Mutating an antibody Fv against a PAS domain-containing protein

The starting design is an antibody Fv that sits against a largely helical patch of its target, a PAS domain-containing protein from Salipaludibacillus neizhouensis.

Starting design: VH: EVQLVQSGAEVKKPGESLKISCQAFGYRFIRYFIEWIRQMPGQGLEWIGLIDPLDSTTNYNENFKGQATLSADKSSSTAYLQWSSLKASDTAMYFCARQDYLDMYSRALLYWGQGTMVTVSS VL: DVVMTQTPLSLPVTPGEPASISCTSGQSVDDEYGRSLLHWYLQKPGQSPKLLIYKISNRFSGVPDRFSGSGSGTDFTLKISRVEAEDVGVYFCSQLKGNKSTFGQGTKLEIK

Target, possibly one domain of the full protein: MDISCKKILKENKNYYQSFYQYNPDAILSFDLAGIILNGNESVENLTGYSIRELRGSRLNSLVIEEIDSNLLHYLLIKAEEGLIENTKVAIRNKSGERVELAIQTAPLFVNDDVIGIYGILKG

A model of the two together, with the target as the first chain:
């Protein structure tokens, strides 16, 4: 592999990391059981929780209205079917404040395998 | 195919406890709520409660709080109903059912277990 | 908890004639978005209940068009335009609100 190819590959990796980490929208990843695996910095800003605090829990634990918790169940089912759905829910952030969120979910691929689900959260 | 298979009929005496199993087949167990309903002989349906198998979150009929306990075992894809201190009036057919989505906002009970007859007599 | 009251509790019907079953709630069954998860189930003899009508008026897949549901607020109705022998069983209304369900007492439909 010549020097030009190595440079392009390296720049592409950094480019993807930048899109994820510094994306203004909050991005969470979930396993196939719907358990939070990871998230970008915007998740912490939006929710007030660190990723360490969120890992191993469900977004449902933050949801204020039970009807919105049922909508999240529906979104997880549809994401596992390869479908993208959008809705709005309300959460309580770490400070106890109500935050209205738009939520979009989709399948998460690693090396062409579906290993989970990711969600894009917009405040 | 989606199927819920319940444990067999039981005969109990007043004051005994009960544990009924409901084993799920043909789908991802943690994805759907399981609801429990009982039907006394010749009578209507009484909702007992529901459980989310993912995190064991429950809601109960207020009339059965302190008597009914719902649990789920993810590793065996099995939901359980426990009932403490049975009375003769607890004689009933006990059903488990999976809550399904018909659309984004519509949920209903589409798949029911075969029922477990529990007879409480002295 | 929401109380659901059905009338009548017993409904003998001559084949080919219409039937009507009423379900009344003690409080509104609408959620905060104005939707009512008001359903009707049929339990045929010796079977588990099966979904018939969901969300007031929507027929579930495979349900004949002689079945219709209507209503709003606290008052709901199931109608069968022409009763057939296979319609024998117990009809239940149900509601789901706040992840809690309740059922009506049931209406036993019989051929006289």
């Amino acid at each position: 592999m010549d020097i030009s190819c190595k440079k392009i590959l390296k720049e592409n990796k950094n480019y993807y990391q930048s899109f994820y980490q510094y994306n203004p929208d909050a991005i969470l990843s979930f396993d196939l059981a719907g358990i939070i695996l990871n998230g970008n910095e915007s998740v912490e800003n939006l929710t007030g929780y660190s990723i360490r605090e969120l890992r191993g829990s469900r977004l449902n634990s933050l949801v204020i209205e039970e009807i919105d918790s049922n909508l999240l169940h529906y979104l997880l089912i549809k994401a596992e079917e390869g479908l993208i759905e959008n809705t709005k829910v309300a959460i309580r952030n770490k400070s106890g404040e109500r935050v209205e969120l738009a939520i979009q979910t989709a399948p998460l691929f690693v090396n062409d395998d579906v290993i989970g689900i990711y969600g894009i959260l917009k405040g | 195919e989606v199927q819920l298979v319940q444990s067999g009929a039981e005969v109990k005496k007043p004051g005994e406890s009960l544990k009924i199993s409901c084993q799920a087949f043909g789908y991802r167990f943690i994805r759907y709520f399981i609801e429990w309903i009982r039907q006394m002989p010749g009578q209507g349906l009484e909702w007992i409660g529901l459980i989310d198998p993912l995190d064991s979150t429950t809601n109960y009929n207020e009339n059965f709080k302190g008597q009914a306990t719902l649990s789920a075992d993810k590793s065996s894809s099995t939901a359980y109903l426990q009932w403490s201190s049975l009375k003769a009036s607890d004689t009933a057919m006990y059903f488990c059912a999976r809550q399904d989505y018909l659309d984004m906002y519509s949920r209903a009970l589409l798949y029911w277990g075969q029922g477990t007859m529990v007879t409480v007599s002295s | 908890d929401v109380v659901m009251t059905q009338t009548p509790l017993s409904l003998p019907v001559t084949p080919g004639e219409p039937a009507s079953i009423s379900c009344t709630s003690g409080q509104s069954v609408d959620d905060e978005y104005g939707r009512s998860l008001l359903h009707w189930y049929l339990q045929k003899p010796g079977q588990s209940p099966k979904l018939l009508i969901y969300k007031i008026s929507n027929r579930f897949s495979g349900v004949p068009d002689r079945f219709s549901g209507s209503g709003s607020g606290t008052d709901f109705t199931l109608k069968i335009s022409r009763v057939e022998a296979e319609d024998v069983g117990v009809y239940f209304c149900s509601q789901l609100k706040g992840n809690k369900s309740t059922f009506g007492q049931g209406t036993k439909l019989e051929i006289k």

All structures and binding changes here are computed predictions, not experimental observations. Numbering runs sequentially along each chain, without an antibody scheme. Binder residues are labelled heavy or light; the others are the target's.

At the start, heavy Tyr101 lies across target Asn70, His73, Tyr74 and Ile77. Heavy Arg28 and heavy Arg31 form salt bridges with Glu80, heavy Asp55 pairs with Arg58, and CDR-L1 rests on Ile67. Each candidate is built on and compared with the reference, the best design so far.

1. Q: What does heavy Asp103→Tyr do? A: It scores far below the reference. The CDR-H3 aspartate only grazes Tyr74, yet with tyrosine there is no reliable binding pose. The contacts do not explain this, though a bulky ring may disturb the loop.

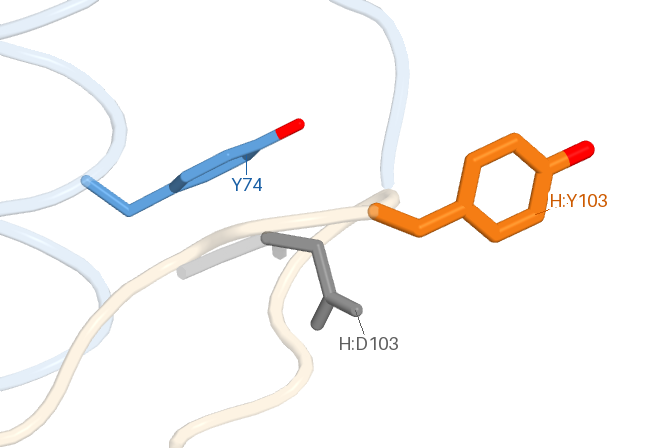
Heavy Asp103→Tyr beside target Tyr74, with the old side chain gray, the new one orange and target residues blue. The close-ups each come from a single predicted structure, whose polar contacts are dashed; the text counts only contacts that most of the models share.

2. Q: How does heavy Met104→Pro fare? A: It comes out ahead in the prediction and becomes the reference. In CDR-H3, methionine lies against Leu71 and Tyr74; proline keeps Tyr74. Light Tyr33 gains contact with Asp68, light Asn99 moves its hydrogen bond from Asn70 to Ser69, and heavy Arg31 loses its backbone hydrogen bond to His73. Proline restricts the backbone and may hold the loop in a suitable shape.

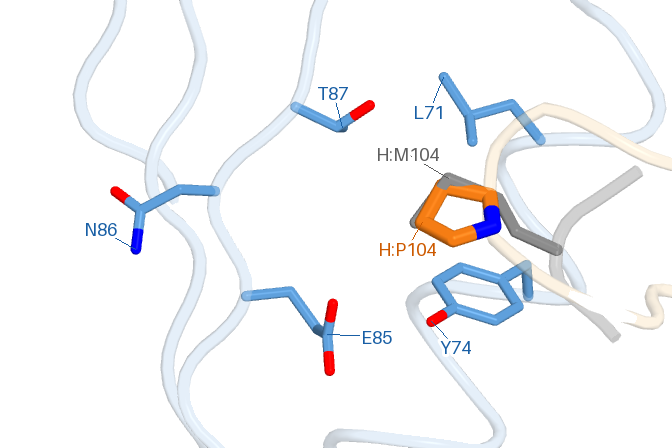
Heavy Met104→Pro with target Leu71, Tyr74, Glu85, Asn86 and Thr87.

3. Q: What follows from light Glu32→Asp? A: The calculation disfavors it, so the reference stands. The CDR-L1 glutamate touches Ile67 and forms a salt bridge with Arg98. Aspartate keeps the bridge but loses Ile67 and sits near the like-charged Glu65, while heavy Arg107 loses its hydrogen bond to Asn70. The shorter reach probably fits less well.

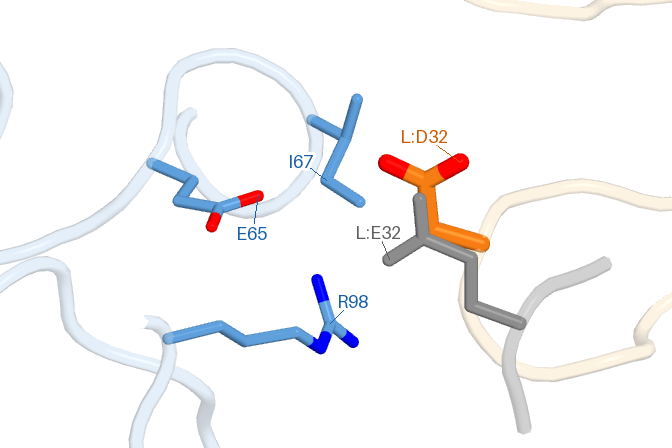
Light Glu32→Asp with target Glu65, Ile67 and Arg98.

4. Q: What about heavy Tyr105→Ala? A: It underperforms badly in silico and is dropped. This CDR-H3 tyrosine hydrogen-bonds to Thr87, and the alanine candidate cannot be placed with confidence. Losing both ring and hydroxyl may remove an anchor on the target's strand.

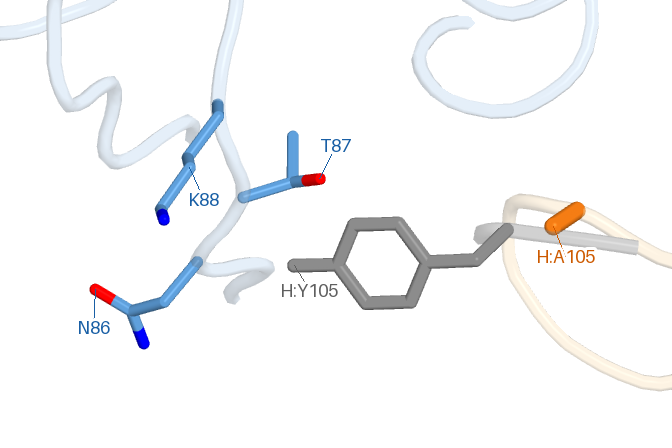
Heavy Tyr105→Ala with target Asn86, Thr87 and Lys88.

5. Q: How do heavy Tyr101→Pro and light Tyr33→His fare together? A: They come out behind in the prediction and are not kept. In CDR-H3, proline touches Tyr74 and Ile77 where tyrosine touches Asn70 and Tyr74. In CDR-L1, tyrosine hydrogen-bonds to Asp68 and the Ala90 backbone and leans on Glu100; histidine bonds to Glu66 instead. The pose shifts, restoring the heavy Arg31 backbone bond to His73 but breaking hydrogen bonds to Asn70 and Ser69. Either mutation could be responsible.

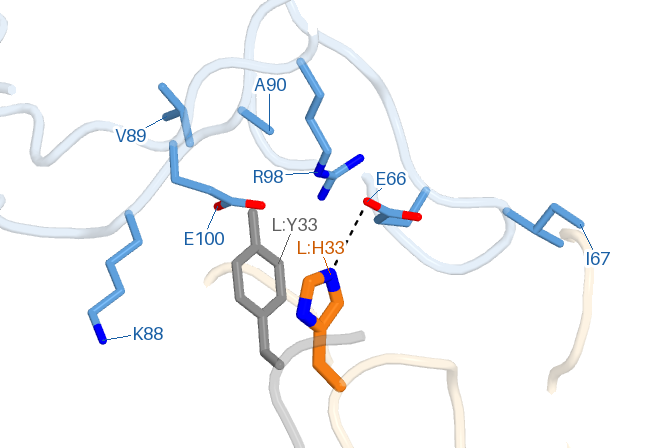
Light Tyr33→His among target residues including Glu66, Ala90 and Glu100.

6. Q: What does heavy Phe33→Glu do? A: It outperforms the reference in silico and is carried forward with heavy Pro104. The CDR-H1 phenylalanine rests on Asn70 and His73; glutamate stays against His73 and hydrogen-bonds to Ser69. The backbones of heavy Arg31 and heavy Asp103 gain bonds to His73 and Asn70 respectively, while heavy Ile30, heavy Arg107 and light Tyr33 lose hydrogen bonds. A polar side chain seems to suit this polar end of the helix.

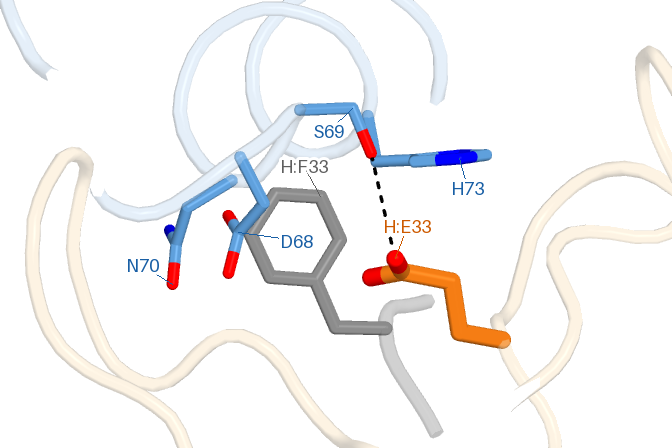
Heavy Phe33→Glu with target Asp68, Ser69, Asn70 and His73.

7. Q: What happens with heavy Arg28→Leu plus heavy Ser106→Leu? A: The pair is strongly disfavored by the calculation and discarded. The CDR-H1 arginine forms a salt bridge with Glu80, and the CDR-H3 serine just brushes Asn70. No dependable pose emerges with the leucines. Lost charge pairing, crowding in the loop, or both may be the cause.

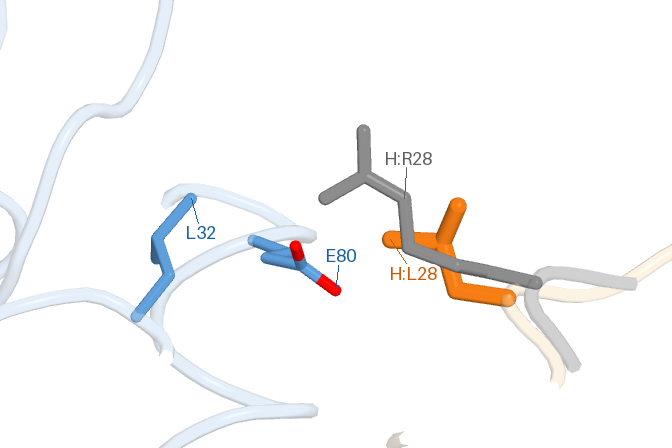
Heavy Arg28→Leu, laid onto the reference pose, with target Leu32 and Glu80.

8. Q: How does light Arg35→Leu fare? A: It falls far behind in the prediction, so arginine stays. This CDR-L1 residue has only marginal contact with Ile67, which does not explain why leucine leaves the pose uncertain. Arginine might support its own loop or offset nearby negative charge.

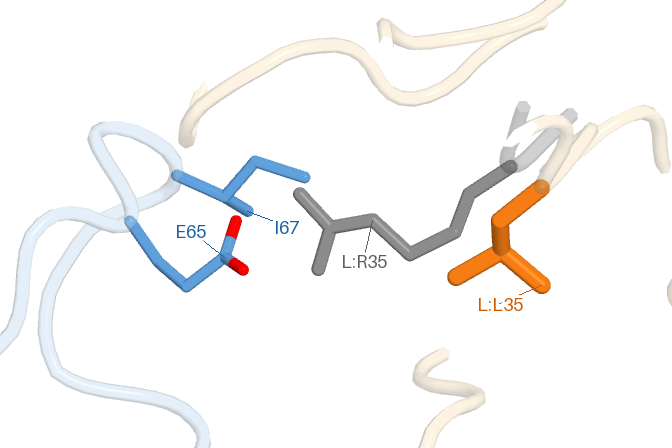
Light Arg35→Leu, laid onto the reference pose, with target Glu65 and Ile67.

9. Q: What about heavy Pro104→Ile? A: This candidate scores far below the reference. By now the proline lies against Tyr74 and Thr87, and its backbone hydrogen-bonds to Asn70 and the Leu71 backbone. Isoleucine yields no convincing placement, suggesting that a hydrophobic side chain cannot substitute for proline's backbone geometry.

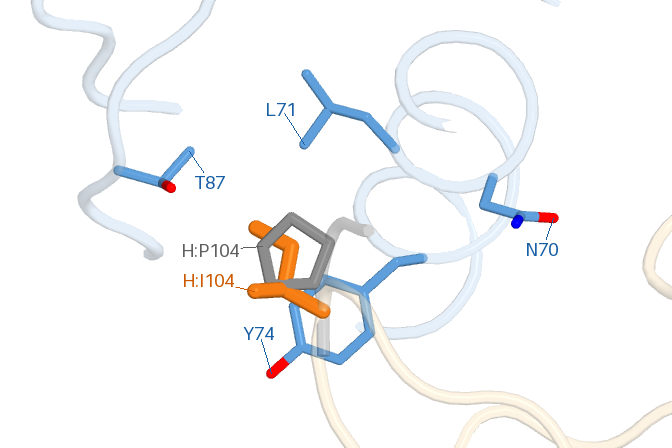
Heavy Pro104→Ile with target Asn70, Leu71, Tyr74 and Thr87.

10. Q: What comes of heavy Asp55→Glu with light Arg35→Gln? A: Together they underperform severely in silico, and neither is kept. The CDR-H2 aspartate pairs with Arg58, while the arginine skims Ile67. Glutamate conserves the charge, yet the pose is unresolved. Candidate 8 casts suspicion on removing the arginine, but the effects are not separated here.

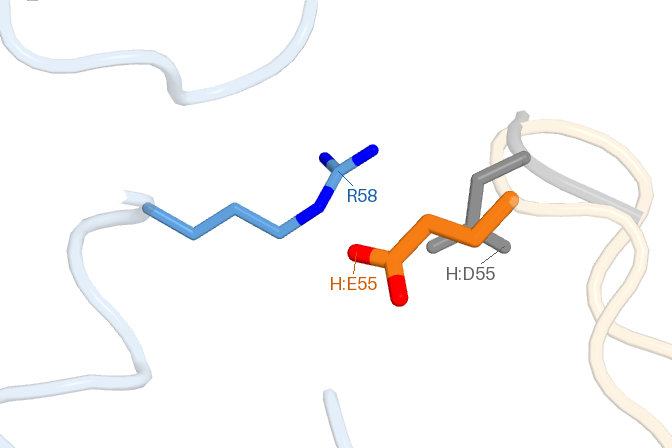
Heavy Asp55→Glu, laid onto the reference pose, with target Arg58.

11. Q: How do heavy Arg31→Pro and heavy Tyr105→Leu fare? A: The calculation strongly disfavors them, and the reference holds. The CDR-H1 arginine hydrogen-bonds to the Leu32 backbone and, through its own backbone, to His73; it also lies along Leu76 and Ile77 and pairs with Glu80. The tyrosine now rests on Leu71 and Lys88, bonding to the latter's backbone. Neither new side chain offers polar contacts, which may explain why no trustworthy pose is found.

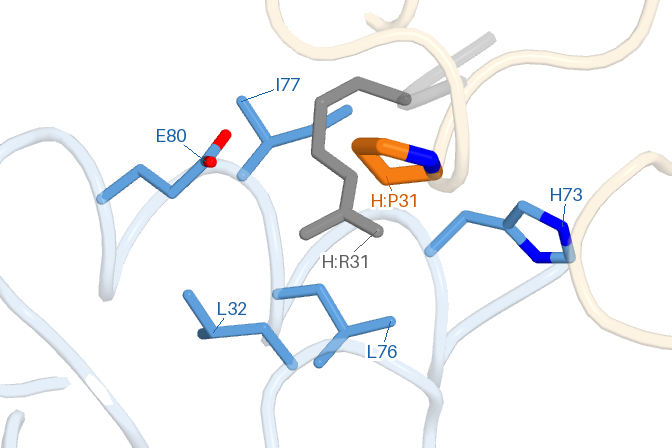
Heavy Arg31→Pro with target Leu32, His73, Leu76, Ile77 and Glu80.

12. Q: And heavy Arg31→Gly with heavy Tyr101→Phe? A: They come out far behind in the prediction and are dropped. The complex has no well-defined arrangement. Phenylalanine retains the ring that covers Asn70, His73, Tyr74 and Ile77, whereas glycine removes the whole side chain reaching Leu32 and Glu80. Glycine is the likelier cause, though neither mutation is tested alone.

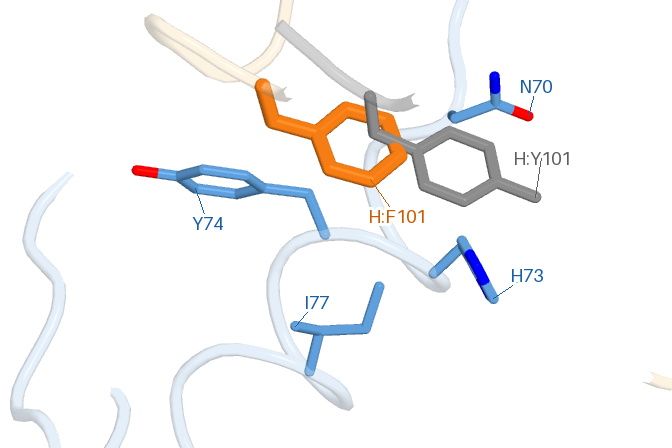
Heavy Tyr101→Phe with target Asn70, His73, Tyr74 and Ile77.

13. Q: What does heavy Pro104→Tyr do? A: It underperforms by a wide margin in silico, so proline stays. The close fit against Asn70, Leu71, Tyr74 and Thr87 gives way to an uncertain pose. Methionine, isoleucine and tyrosine all trail proline, pointing to a preference for a compact, rigid residue.

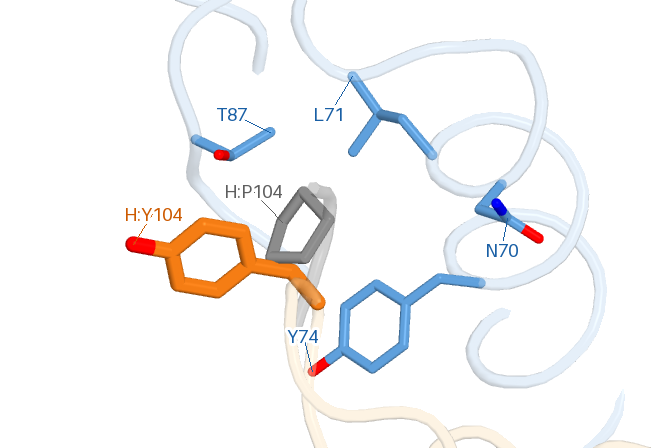
Heavy Pro104→Tyr with target Asn70, Leu71, Tyr74 and Thr87.

14. Q: What happens with heavy Asp55→Leu plus light Asp30→Ser? A: The calculation favors the pair, making this the new reference. Leucine gives up the salt bridge to Arg58 but still lies against it, plausibly along its hydrocarbon stem. Light position 30, in CDR-L1, has no steady target contact before or after. Shedding negative charge near an acidic target loop may help, but neither mutation can be credited alone.

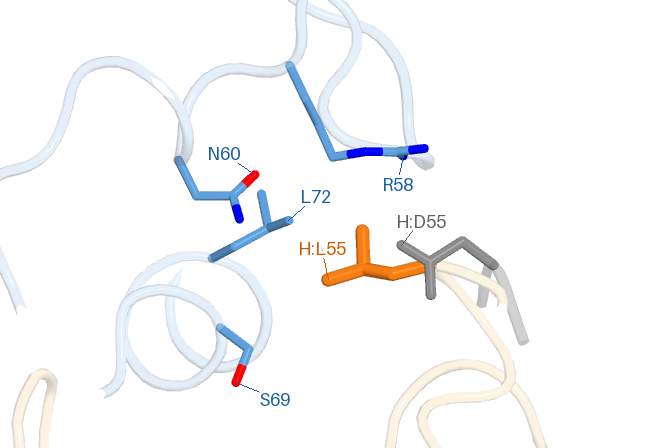
Heavy Asp55→Leu with target Arg58, Asn60, Ser69 and Leu72.

15. Q: How does heavy Thr57→Lys fare? A: It scores below the reference and is not kept. The CDR-H2 threonine has no lasting target contact. Lysine hardly reaches Asp68, and heavy Glu33 loses its packing against His73. Such a glancing approach to an opposite charge apparently does not repay the disturbance.

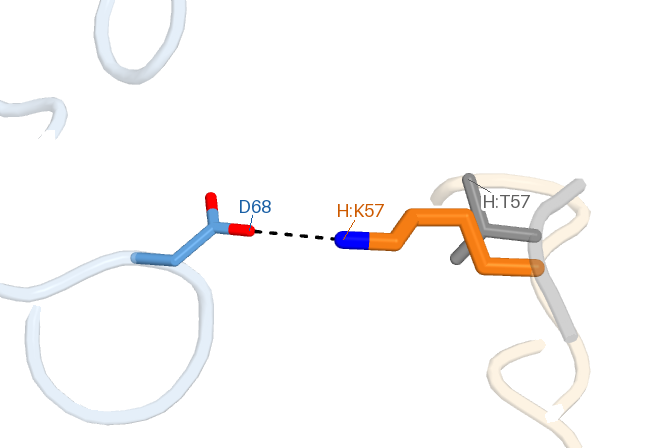
Heavy Thr57→Lys with target Asp68.

The best design overall is candidate 14, carrying heavy Phe33→Glu, heavy Asp55→Leu, heavy Met104→Pro and light Asp30→Ser. It far outperforms the start in silico, with a confidently predicted interface.

Final design: VH: EVQLVQSGAEVKKPGESLKISCQAFGYRFIRYEIEWIRQMPGQGLEWIGLIDPLLSTTNYNENFKGQATLSADKSSSTAYLQWSSLKASDTAMYFCARQDYLDPYSRALLYWGQGTMVTVSS VL: DVVMTQTPLSLPVTPGEPASISCTSGQSVSDEYGRSLLHWYLQKPGQSPKLLIYKISNRFSGVPDRFSGSGSGTDFTLKISRVEAEDVGVYFCSQLKGNKSTFGQGTKLEIK

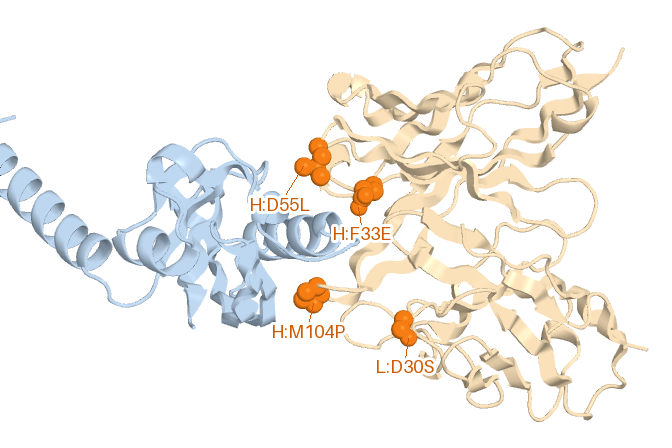
The final complex, target pale blue and binder pale orange, with side chains that differ from the start as orange spheres.

The predictions favor a binder whose heavy chain grips the target helix from Ser69 to Glu80. In CDR-H1, that means arginines at 28 and 31 facing Glu80, although both are tested only in paired mutations, and glutamate at 33 for Ser69. In CDR-H3, it means tyrosine at 101 across the helix, proline at 104 with backbone bonds to Asn70 and Leu71, and tyrosine at 105 reaching the neighbouring strand. Heavy Asp52, never varied, hydrogen-bonds to His73, and heavy position 55 accepts leucine against Arg58 without a salt bridge.

The predictions disfavor the bulkier replacements tried at heavy 103 and 104, truncating heavy Tyr105, shortening light Glu32 and placing lysine at heavy 57. They also favor keeping light Arg35: a residue with little target contact is not necessarily free to change.